# A minibinder against a NIL domain-containing protein from Roseospira

The starting design was a 73-residue minibinder that rested two helices and a short strand against its target, a NIL domain-containing protein from Roseospira. Every structure and effect described here came from computation, and none was confirmed by experiment.

Target sequence: MFDSAAVLDRPSALPDDAPHHAAAPHPGRLICRIEGARDPNLLTRLVSELARRSRVPDHLATAPLECDPSGQWIALTVTLSGPQEAAHLAARIATWPVVWSVRRLDL

Starting design: PRIAEFEEYFQQFYRQLEALFEAFLREAGGDGDSERTRVILRLRRQILRQLRDFLRRNRRRGRSSELTFNFSA

Predicted starting complex, target first:
């Protein structure tokens, strides 16, 4: 550690190892699979969330789960304003009581 | 018997969507001055049309329980 000599009076020269090399944001596309209770209100709430955000999804599909007839899956692809909004939407969906899991496929 | 189960689920979804879109459009004041209004009208048109088409296919003898919406065209 070279901390002893450089601290006091030198111009800063520390640009080593910037962990932000991939700082360029993804275009905000969210691709996810949602699993949850087989309740039509889940789909309606998802559509409502997209409408509030003024977004039309690129793809939306759903079917009952093969292994659990009380559940459904939903595949969603939507382009959002940036990676922060994509993460926020995925996290918000995961908080809904009828949602069992949200798996992001774009990461 | 499976056709009746699918019909009830998706008819309930259809009714919920109609109410949802009416509420959104009422809040917008009824003119298309915003991108949100344009998006809501597109969602309503595309989702409800494709859902009606899916229900019609399933009444005649559905081949799949998967419902897919396409918005690119």
């Amino acid at each position: 550690m070279f901390d002893s000599a450089a601290v006091l009076d030198r111009p800063s020269a520390l640009p080593d190892d910037a962990p932000h090399h991939a700082a360029a944001p993804h275009p905000g596309r969210l691709i996810c699979r949602i699993e949850g209770a087989r309740d039509p209100n889940l789909l309606t709430r998802l559509v409502s969330e997209l409408a509030r955000r003024s977004r039309v999804p690129d793809h939306l599909a759903t079917a009952p789960l093969e292994c659990d007839p009380s559940g459904q899956w939903i595949a969603l692809t939507v382009t959002l304003s940036g990676p922060q909004e994509a993460a926020h939407l995925a996290a918000r969906i995961a908080t809904w009581p009828v949602v069992w899991s949200v798996r992001r496929l774009d990461l | 018997p499976r056709i009746a189960e699918f019909e009830e689920y998706f008819q309930q979804f259809y009714r919920q969507l109609e109410a949802l879109f009416e509420a959104f459009l009422r809040e917008a004041g009824g003119d298309g001055d915003s991108e949100r209004t344009r998006v809501i009208l597109r969602l309503r048109r595309q989702i409800l049309r494709q859902l009606r088409d899916f229900l019609r296919r399933n009444r005649r003898r559905g081949r799949s329980s998967e419902l897919t919406f396409n918005f690119s065209a």

The binder's first helix ran along a target helix. Tyr9 lay against target Arg38, Asp39, Pro40 and Leu43 and hydrogen-bonded to target Gln72, while Phe13, Leu17, Leu20, Phe21 and Phe24 covered the stretch from target Leu43 to Arg52. On the second helix, Val39, Arg42 and Leu43 met target Ala51 and the loop after it. The binder's strand paired with a target strand through backbone hydrogen bonds, Leu67 to target Thr62 and Phe69 to target Leu60.

Each step made several swaps in the reference, the best design up to that point, and was compared with it. Residues belong to the binder unless marked as the target's.

Step 1. Phe24Trp, Leu67Met and Phe71Asn together sent predicted binding sharply downward. Trp24 kept target Ser48 and Ala51 but lost Arg52, while Met67 preserved the strand pairing. In the tail, Asn71 gave up the phenyl ring's contact with target Pro57 and made a backbone hydrogen bond to target Asp58. Leu20 and Phe21 both came away from target Val47, so the new hydrogen bonds here and elsewhere may not have repaid the lost nonpolar contact.

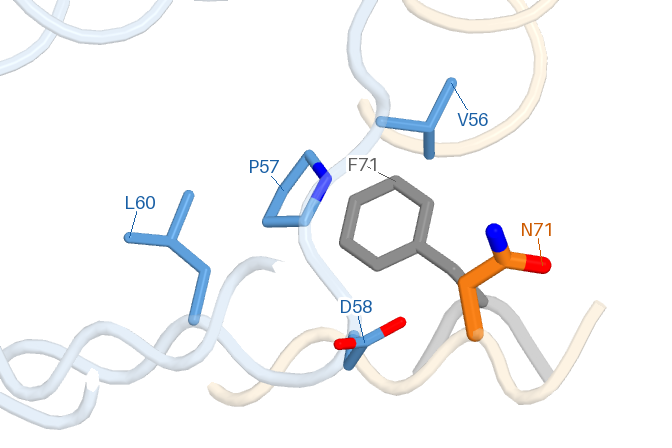
Phe71Asn beside target Val56, Pro57, Asp58 and Leu60, with the old side chain gray, the new one orange and target residues blue. Only one of the repeated predictions is pictured each time, with dashes for its possible hydrogen bonds; the description keeps to bonds found in a majority of the models.

Step 2. The predicted effect of Leu20Pro, Arg36Leu and Leu43Ser on binding was strongly detrimental. The variant could not be placed reliably, so its contacts were unknown. Leu20 had covered target Val47 and Ser48, and Leu43 had covered target Ala51 and Val56, whereas Arg36 had been peripheral. Proline tends to disrupt a helix and serine offers little nonpolar surface, making either a plausible cause.

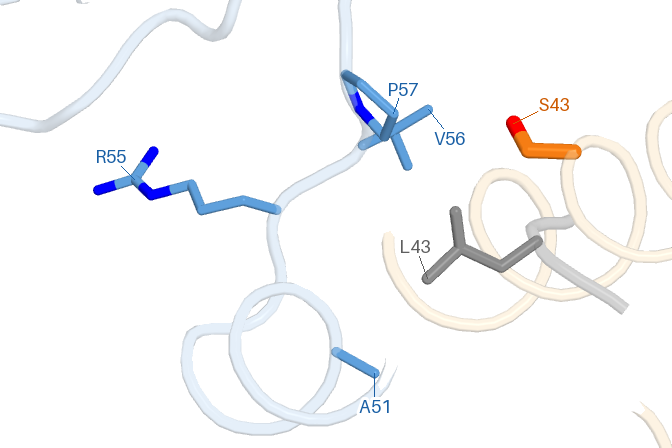
Leu43Ser with target Ala51, Arg55, Val56 and Pro57.

Step 3. Leu20Met, Val39Gly and Leu43Tyr were expected to leave the binder much less able to bind the target. Met20 added target Thr44 to the leucine's contacts, and Tyr43 added target Val47 and Pro57. Gly39, however, lost the valine's hold on target Ser54 and Arg55. Glycine may have loosened the second helix, or the tyrosine may have been too bulky; wider contact alone brought no benefit.

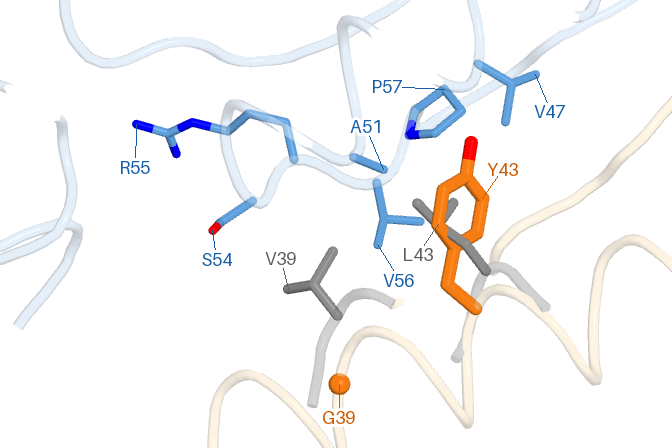
Leu43Tyr and Val39Gly with target Val47, Ala51, Ser54, Arg55, Val56 and Pro57.

Step 4. Phe21Leu, Arg36Met and Leu67Met likely disfavored complex formation. The shorter Leu21 no longer reached target Val47, and Leu20 lost it too. Met67 retained its backbone bond to target Thr62 without nestling against that residue, and position 36 stayed marginal. As in step 1, uncovering the target valine may have been costly.

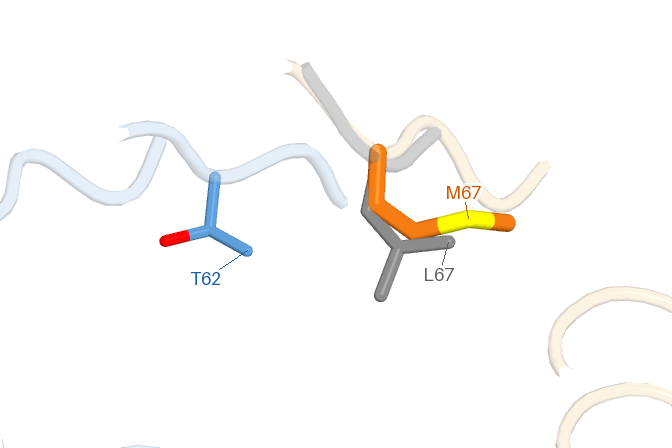
Leu67Met next to target Thr62.

Step 5. Gln12Ile, Glu66Met and Phe71Ile rendered the binder less potent in the prediction. Ile12 touched target Pro40 as the glutamine had. Met66 only grazed target Trp73, where glutamate had leaned on both it and Ala63. Ile71 formed a backbone bond to target Leu60 but left Val56 and Pro57, suggesting that the ring was better suited to covering that nonpolar patch.

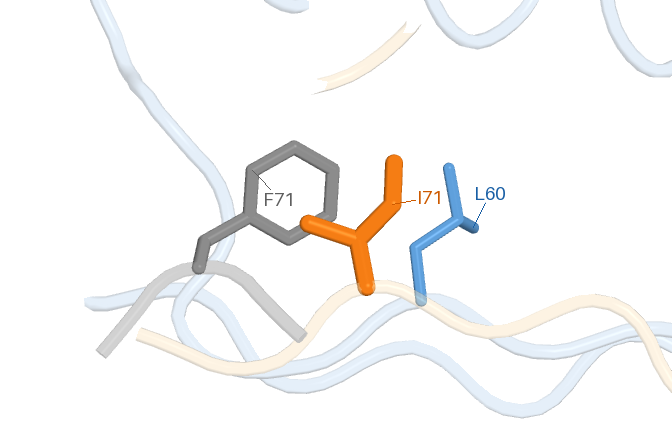
Phe71Ile near target Leu60, with the old binder laid onto the new pose.

Step 6. With Val39His, Arg42Met and Glu66Thr, computed binding went steeply downward. His39 merely brushed target Ser54, where valine had sat against Ser54 and Arg55. Met42 kept the contact with target Val56, and Thr66 kept target Trp73 but lost Ala63. These modest changes did not fully explain so large a drop.

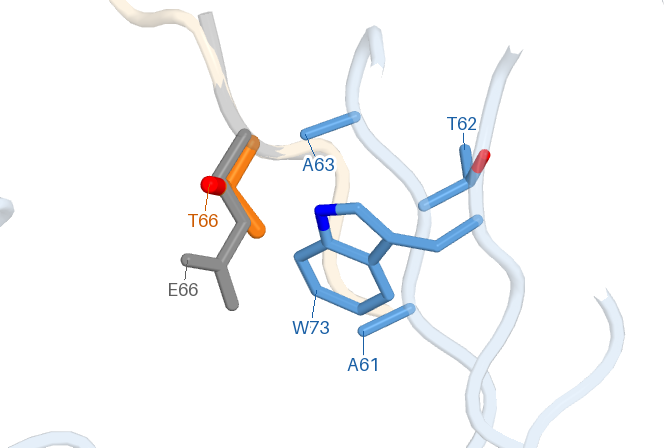
Glu66Thr with target Ala61, Thr62, Ala63 and Trp73.

Step 7. The modelled effect of Val39Glu, Leu43Phe and Phe71Trp was detrimental. Glu39 left target Ser54 and Arg55, and Phe43 traded target Ala51 for Val47 and Pro57. Trp71 held target Val56 and Pro57 and added a backbone bond to Leu60. The binder shifted, pulling Phe21 and Ile47 off target Val47 and Phe24 off target Arg52. The larger rings may have displaced the helices.

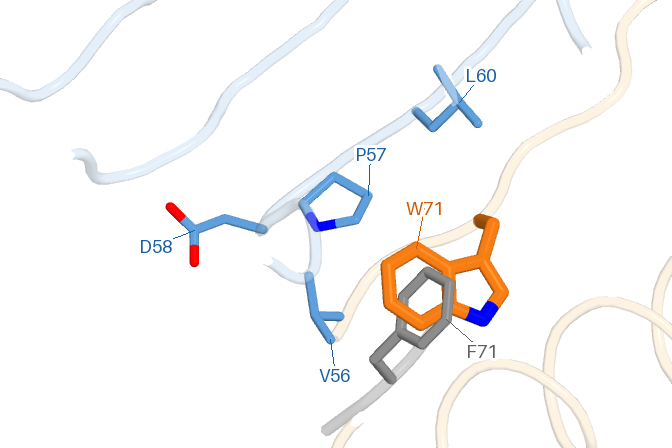
Phe71Trp with target Val56, Pro57, Asp58 and Leu60, the old binder laid onto the new pose.

Step 8. Gly29Arg, Val39Ala and Phe69Ile were expected to leave the binder better able to bind the target, and the variant became the reference. Arg29 made no lasting contact, though arginine suits a helix better than glycine. Ala39 touched only target Ser54, while Ile69 kept both the backbone bond and the side-chain contact with target Leu60. Elsewhere, Gln16 gained a hydrogen bond to target Asn41, and Phe71 settled against target Asp58 with a backbone bond. Alanine favors helices and isoleucine favors strands, so the swaps may have steadied the fold, but none was tested alone.

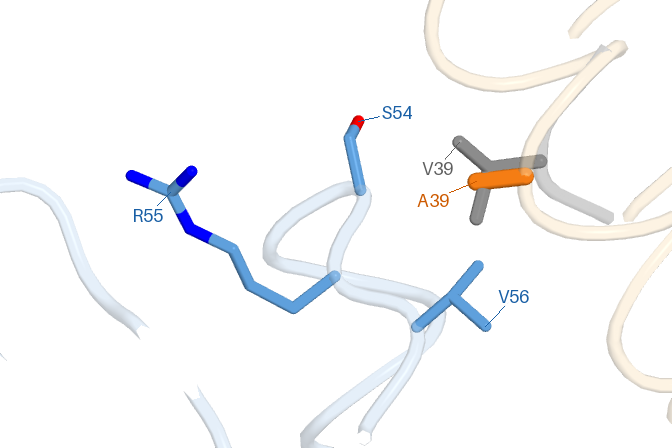
Val39Ala with target Ser54, Arg55 and Val56.

Step 9. Tyr9Gln, Leu17Gln and Arg36His likely disfavored complex formation to a large degree. No dependable binding arrangement emerged. Tyr9 had combined a broad ring contact around target Pro40 with a hydrogen bond to target Gln72, and Leu17 had rested on target Val47. Polar glutamines would probably have served both sites poorly, while Arg36 had little contact to lose.

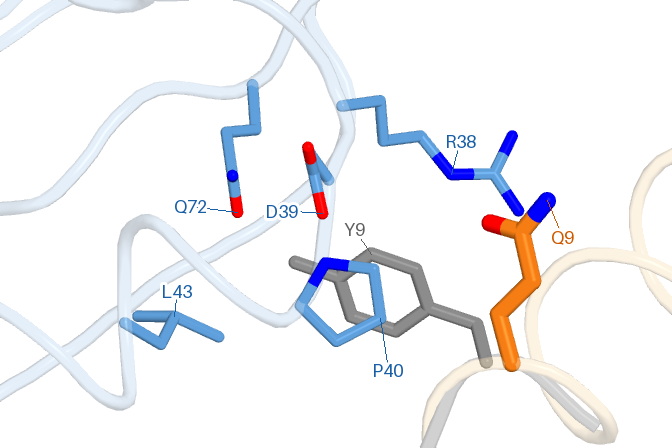
Tyr9Gln with target Arg38, Asp39, Pro40, Leu43 and Gln72, the variant laid onto the earlier design's pose.

Step 10. Gln12Ala, Phe21Tyr and Leu67Phe made the binder far less potent in the model. Each new residue kept its predecessor's partner: target Pro40, Val47 and Thr62, respectively. Only Arg42 lost a contact, with target Val56. Burying the hydroxyl of Tyr21 might have been costly, but the contacts left the size of the loss unexplained.

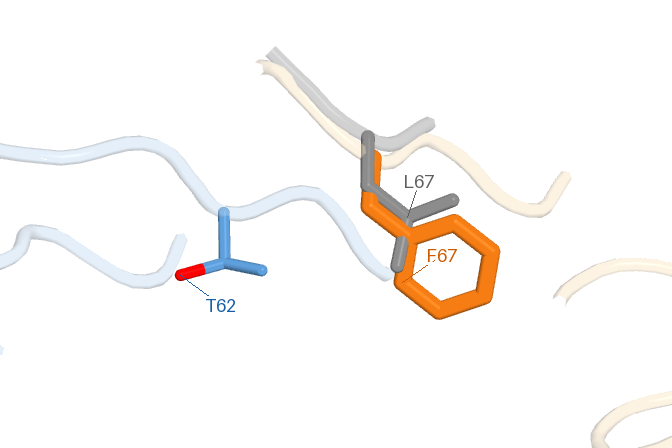
Leu67Phe next to target Thr62.

Step 11. Phe13Asn, Glu35Arg and Leu43Trp took predicted binding a long way downward. The model could not settle on a placement. Asn13 removed a ring that had covered target Leu43 and Thr44, and Arg35 reversed a charge beside target Ser54. Trp43 put a very large ring where leucine had fitted against target Ala51 and Val56. Either the lost cover or the added bulk could have been responsible.

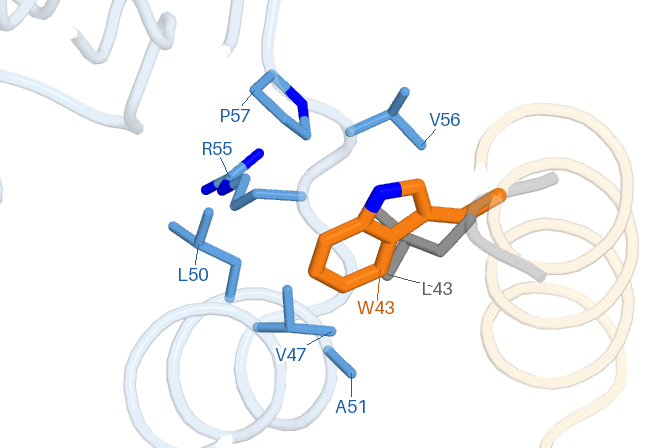
Leu43Trp with target Val47, Leu50, Ala51, Arg55, Val56 and Pro57.

Step 12. The computed effect of Leu20Gln, Arg42Tyr and Asn70Leu was highly detrimental. Gln20 left target Val47 and Ser48 for Thr44, and nearby Gln16 lost its close fit against target Thr44 and its hydrogen bond to Asn41. Tyr42 stayed on target Val56, and Leu70 made firmer contact with target His59. The disturbance along the first helix seemed the likeliest cause.

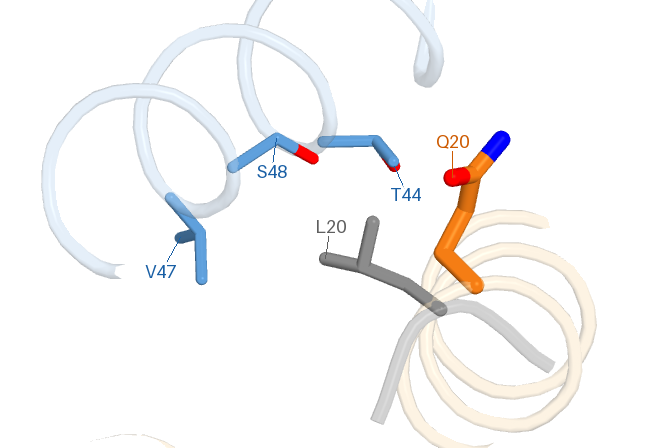
Leu20Gln with target Thr44, Val47 and Ser48.

Step 13. Tyr9Leu, Gln12Trp and Leu20Tyr were thought to leave the binder far less able to bind. The predicted placement was too uncertain to give contacts. Leu9 could not supply the tyrosine's hydrogen bond to target Gln72. The other swaps put large rings where slimmer side chains had faced target Pro40, Val47 and Ser48, possibly crowding the helices apart.

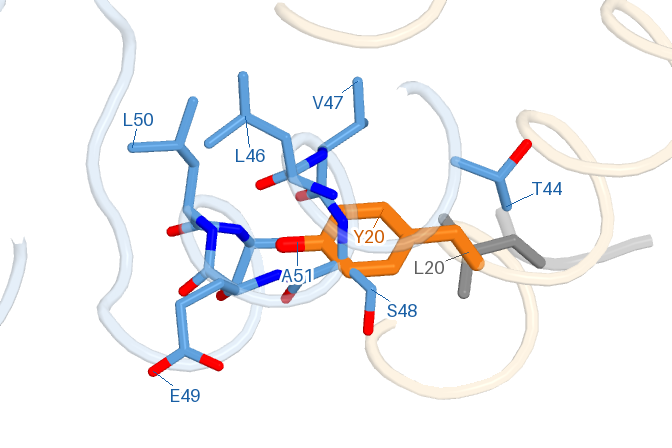
Leu20Tyr with target Thr44, Val47, Ser48 and Ala51 among the residues drawn, the variant laid onto the earlier design's pose.

Step 14. Arg2Glu, Gly62Ile and Ser65Arg likely favored complex formation, and this variant became the reference. Positions 2 and 62 stayed clear of the target, and Arg65, like the serine, only skimmed target Thr62, Ala63 and Pro64. The contacts therefore did not explain the gain. Glutamate can stabilize the start of a helix, and replacing glycine can stiffen a loop, so the benefit may have been indirect.

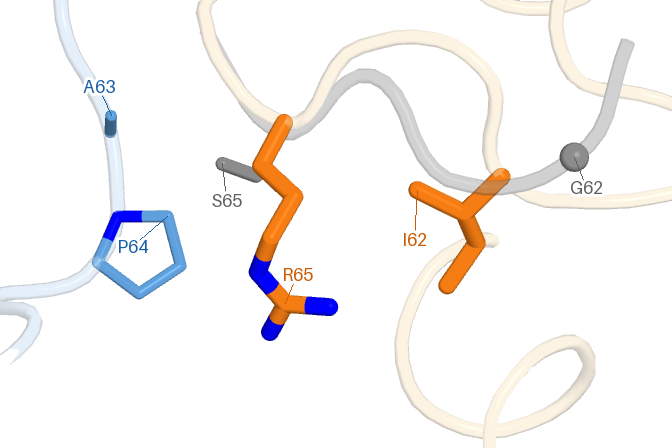
Ser65Arg and Gly62Ile with target Ala63 and Pro64.

Step 15. Gln12Trp, Leu20Tyr and Ala39Ser rendered the binder much less potent by prediction. It adopted a different pose, with Trp12 off target Pro40 and Ser39 off target Ser54. Tyr20 moved from target Ser48 to Pro40, Leu43 and Thr62 and hydrogen-bonded to Gln72, roughly the site Tyr9 had occupied. Together with step 13, this suggested that the original arrangement could not accommodate the two rings together.

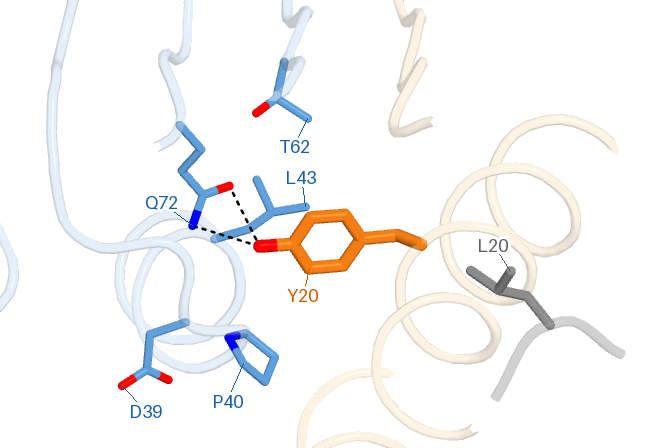
Leu20Tyr with target Asp39, Pro40, Leu43, Thr62 and Gln72, the old binder laid onto the new pose.

Step 16. For Arg36Lys, Ala39Glu and Ile40Phe, the direction of predicted binding was sharply downward. No trustworthy complex was obtained. Ala39 had sat against target Ser54, while Arg36 and Ile40 had only grazed the area around target Ala51. Glutamate at 39 had also accompanied a loss in step 7, and a ring at 40 may have disturbed the binder's own packing.

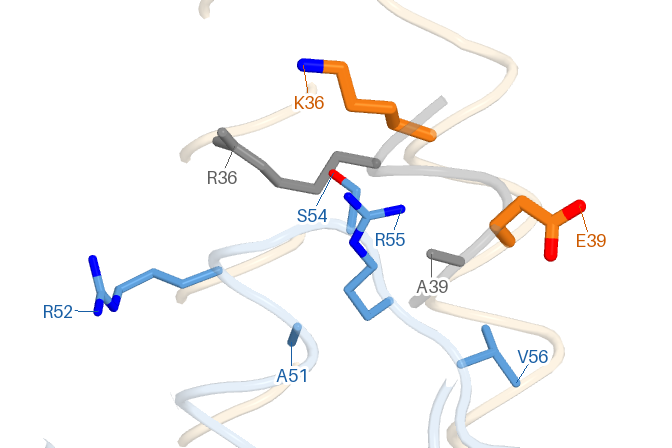
Arg36Lys and Ala39Glu with target Ala51, Arg52, Ser54, Arg55 and Val56, the variant laid onto the earlier design's pose.

Step 17. The expected effect of Tyr9His, Gln16Asn and Ile40Thr was severely detrimental. The binder's position again remained unresolved. Histidine and asparagine are shorter than the residues they replaced, and may have fallen short of the hydrogen bonds from Tyr9 to target Gln72 and from Gln16 to target Asn41 and Thr44. Thr40 also made the second helix more polar near target Ala51.

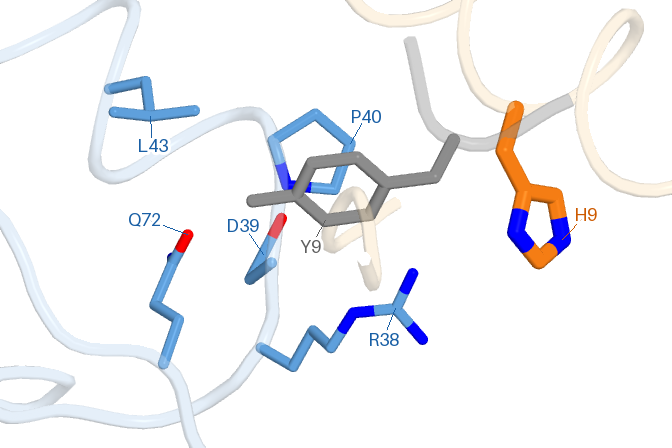
Tyr9His with target Arg38, Asp39, Pro40, Leu43 and Gln72, the variant laid onto the earlier design's pose.

Step 18. Phe21Met, Ile40Asn and Ile69Val were predicted to leave the binder much less able to bind. The model gave no convincing docking. Met21 removed the ring that had met target Val47, Val69 shortened the side chain facing target Leu60, and Asn40 replaced a nonpolar residue near target Ala51. Their combined loss of hydrophobic surface may have weakened both fold and interface.

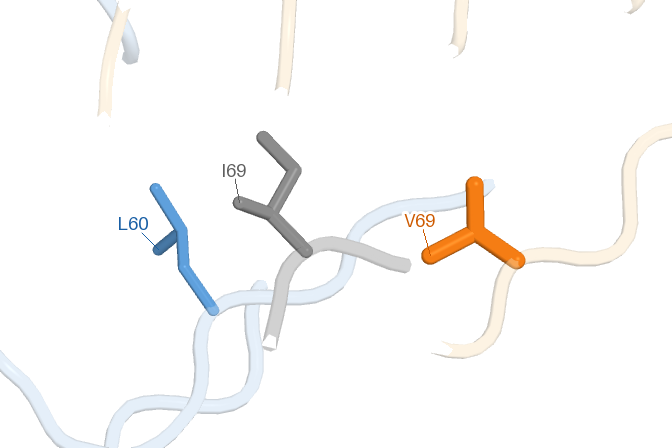
Ile69Val next to target Leu60, the variant laid onto the earlier design's pose.

The best design was the reference from step 14, carrying Gly29Arg, Val39Ala and Phe69Ile along with Arg2Glu, Gly62Ile and Ser65Arg. Its predicted binding was far better than that of the starting design, and its interface was modelled with confidence.

Final design: PEIAEFEEYFQQFYRQLEALFEAFLREARGDGDSERTRAILRLRRQILRQLRDFLRRNRRRIRSRELTINFSA

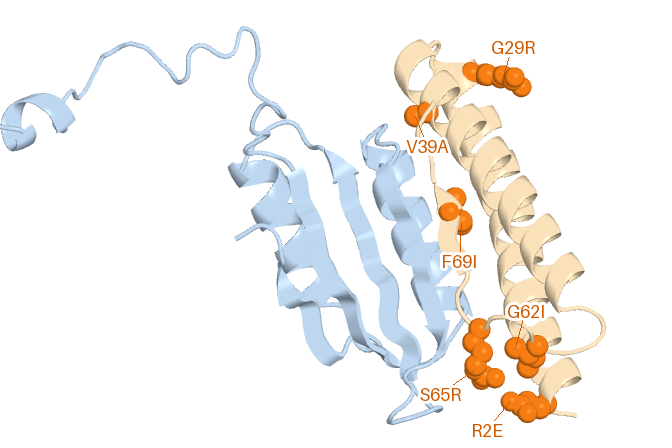
The whole final complex, with the target pale blue, the binder pale orange and the side chains that differ from the start as orange spheres.

The predictions favored a binder that covered the target helix with closely fitted nonpolar side chains: Phe13, Leu17, Leu20, Phe21, Phe24 and Ile47, centered on target Val47. Polar anchors completed that face, with Tyr9 reaching target Gln72 and Gln16 reaching target Asn41 and Thr44. The second helix did best with leucine at 43 against target Ala51 and Val56, alanine at 39 beside target Ser54, and Ile40 retained. The strand did best with Leu67 and Ile69 paired to target Thr62 and Leu60, followed by the Phe71 ring over target Val56 and Pro57.

Because swaps always came in groups, these preferences were inferences. The predictions argued against large rings at 20 and 43, polar replacements in the nonpolar face, shorter residues at 9 and 16, and proline or glycine substitutions within the helices. They favored leaving the central contacts intact and making changes at the rim or away from the interface.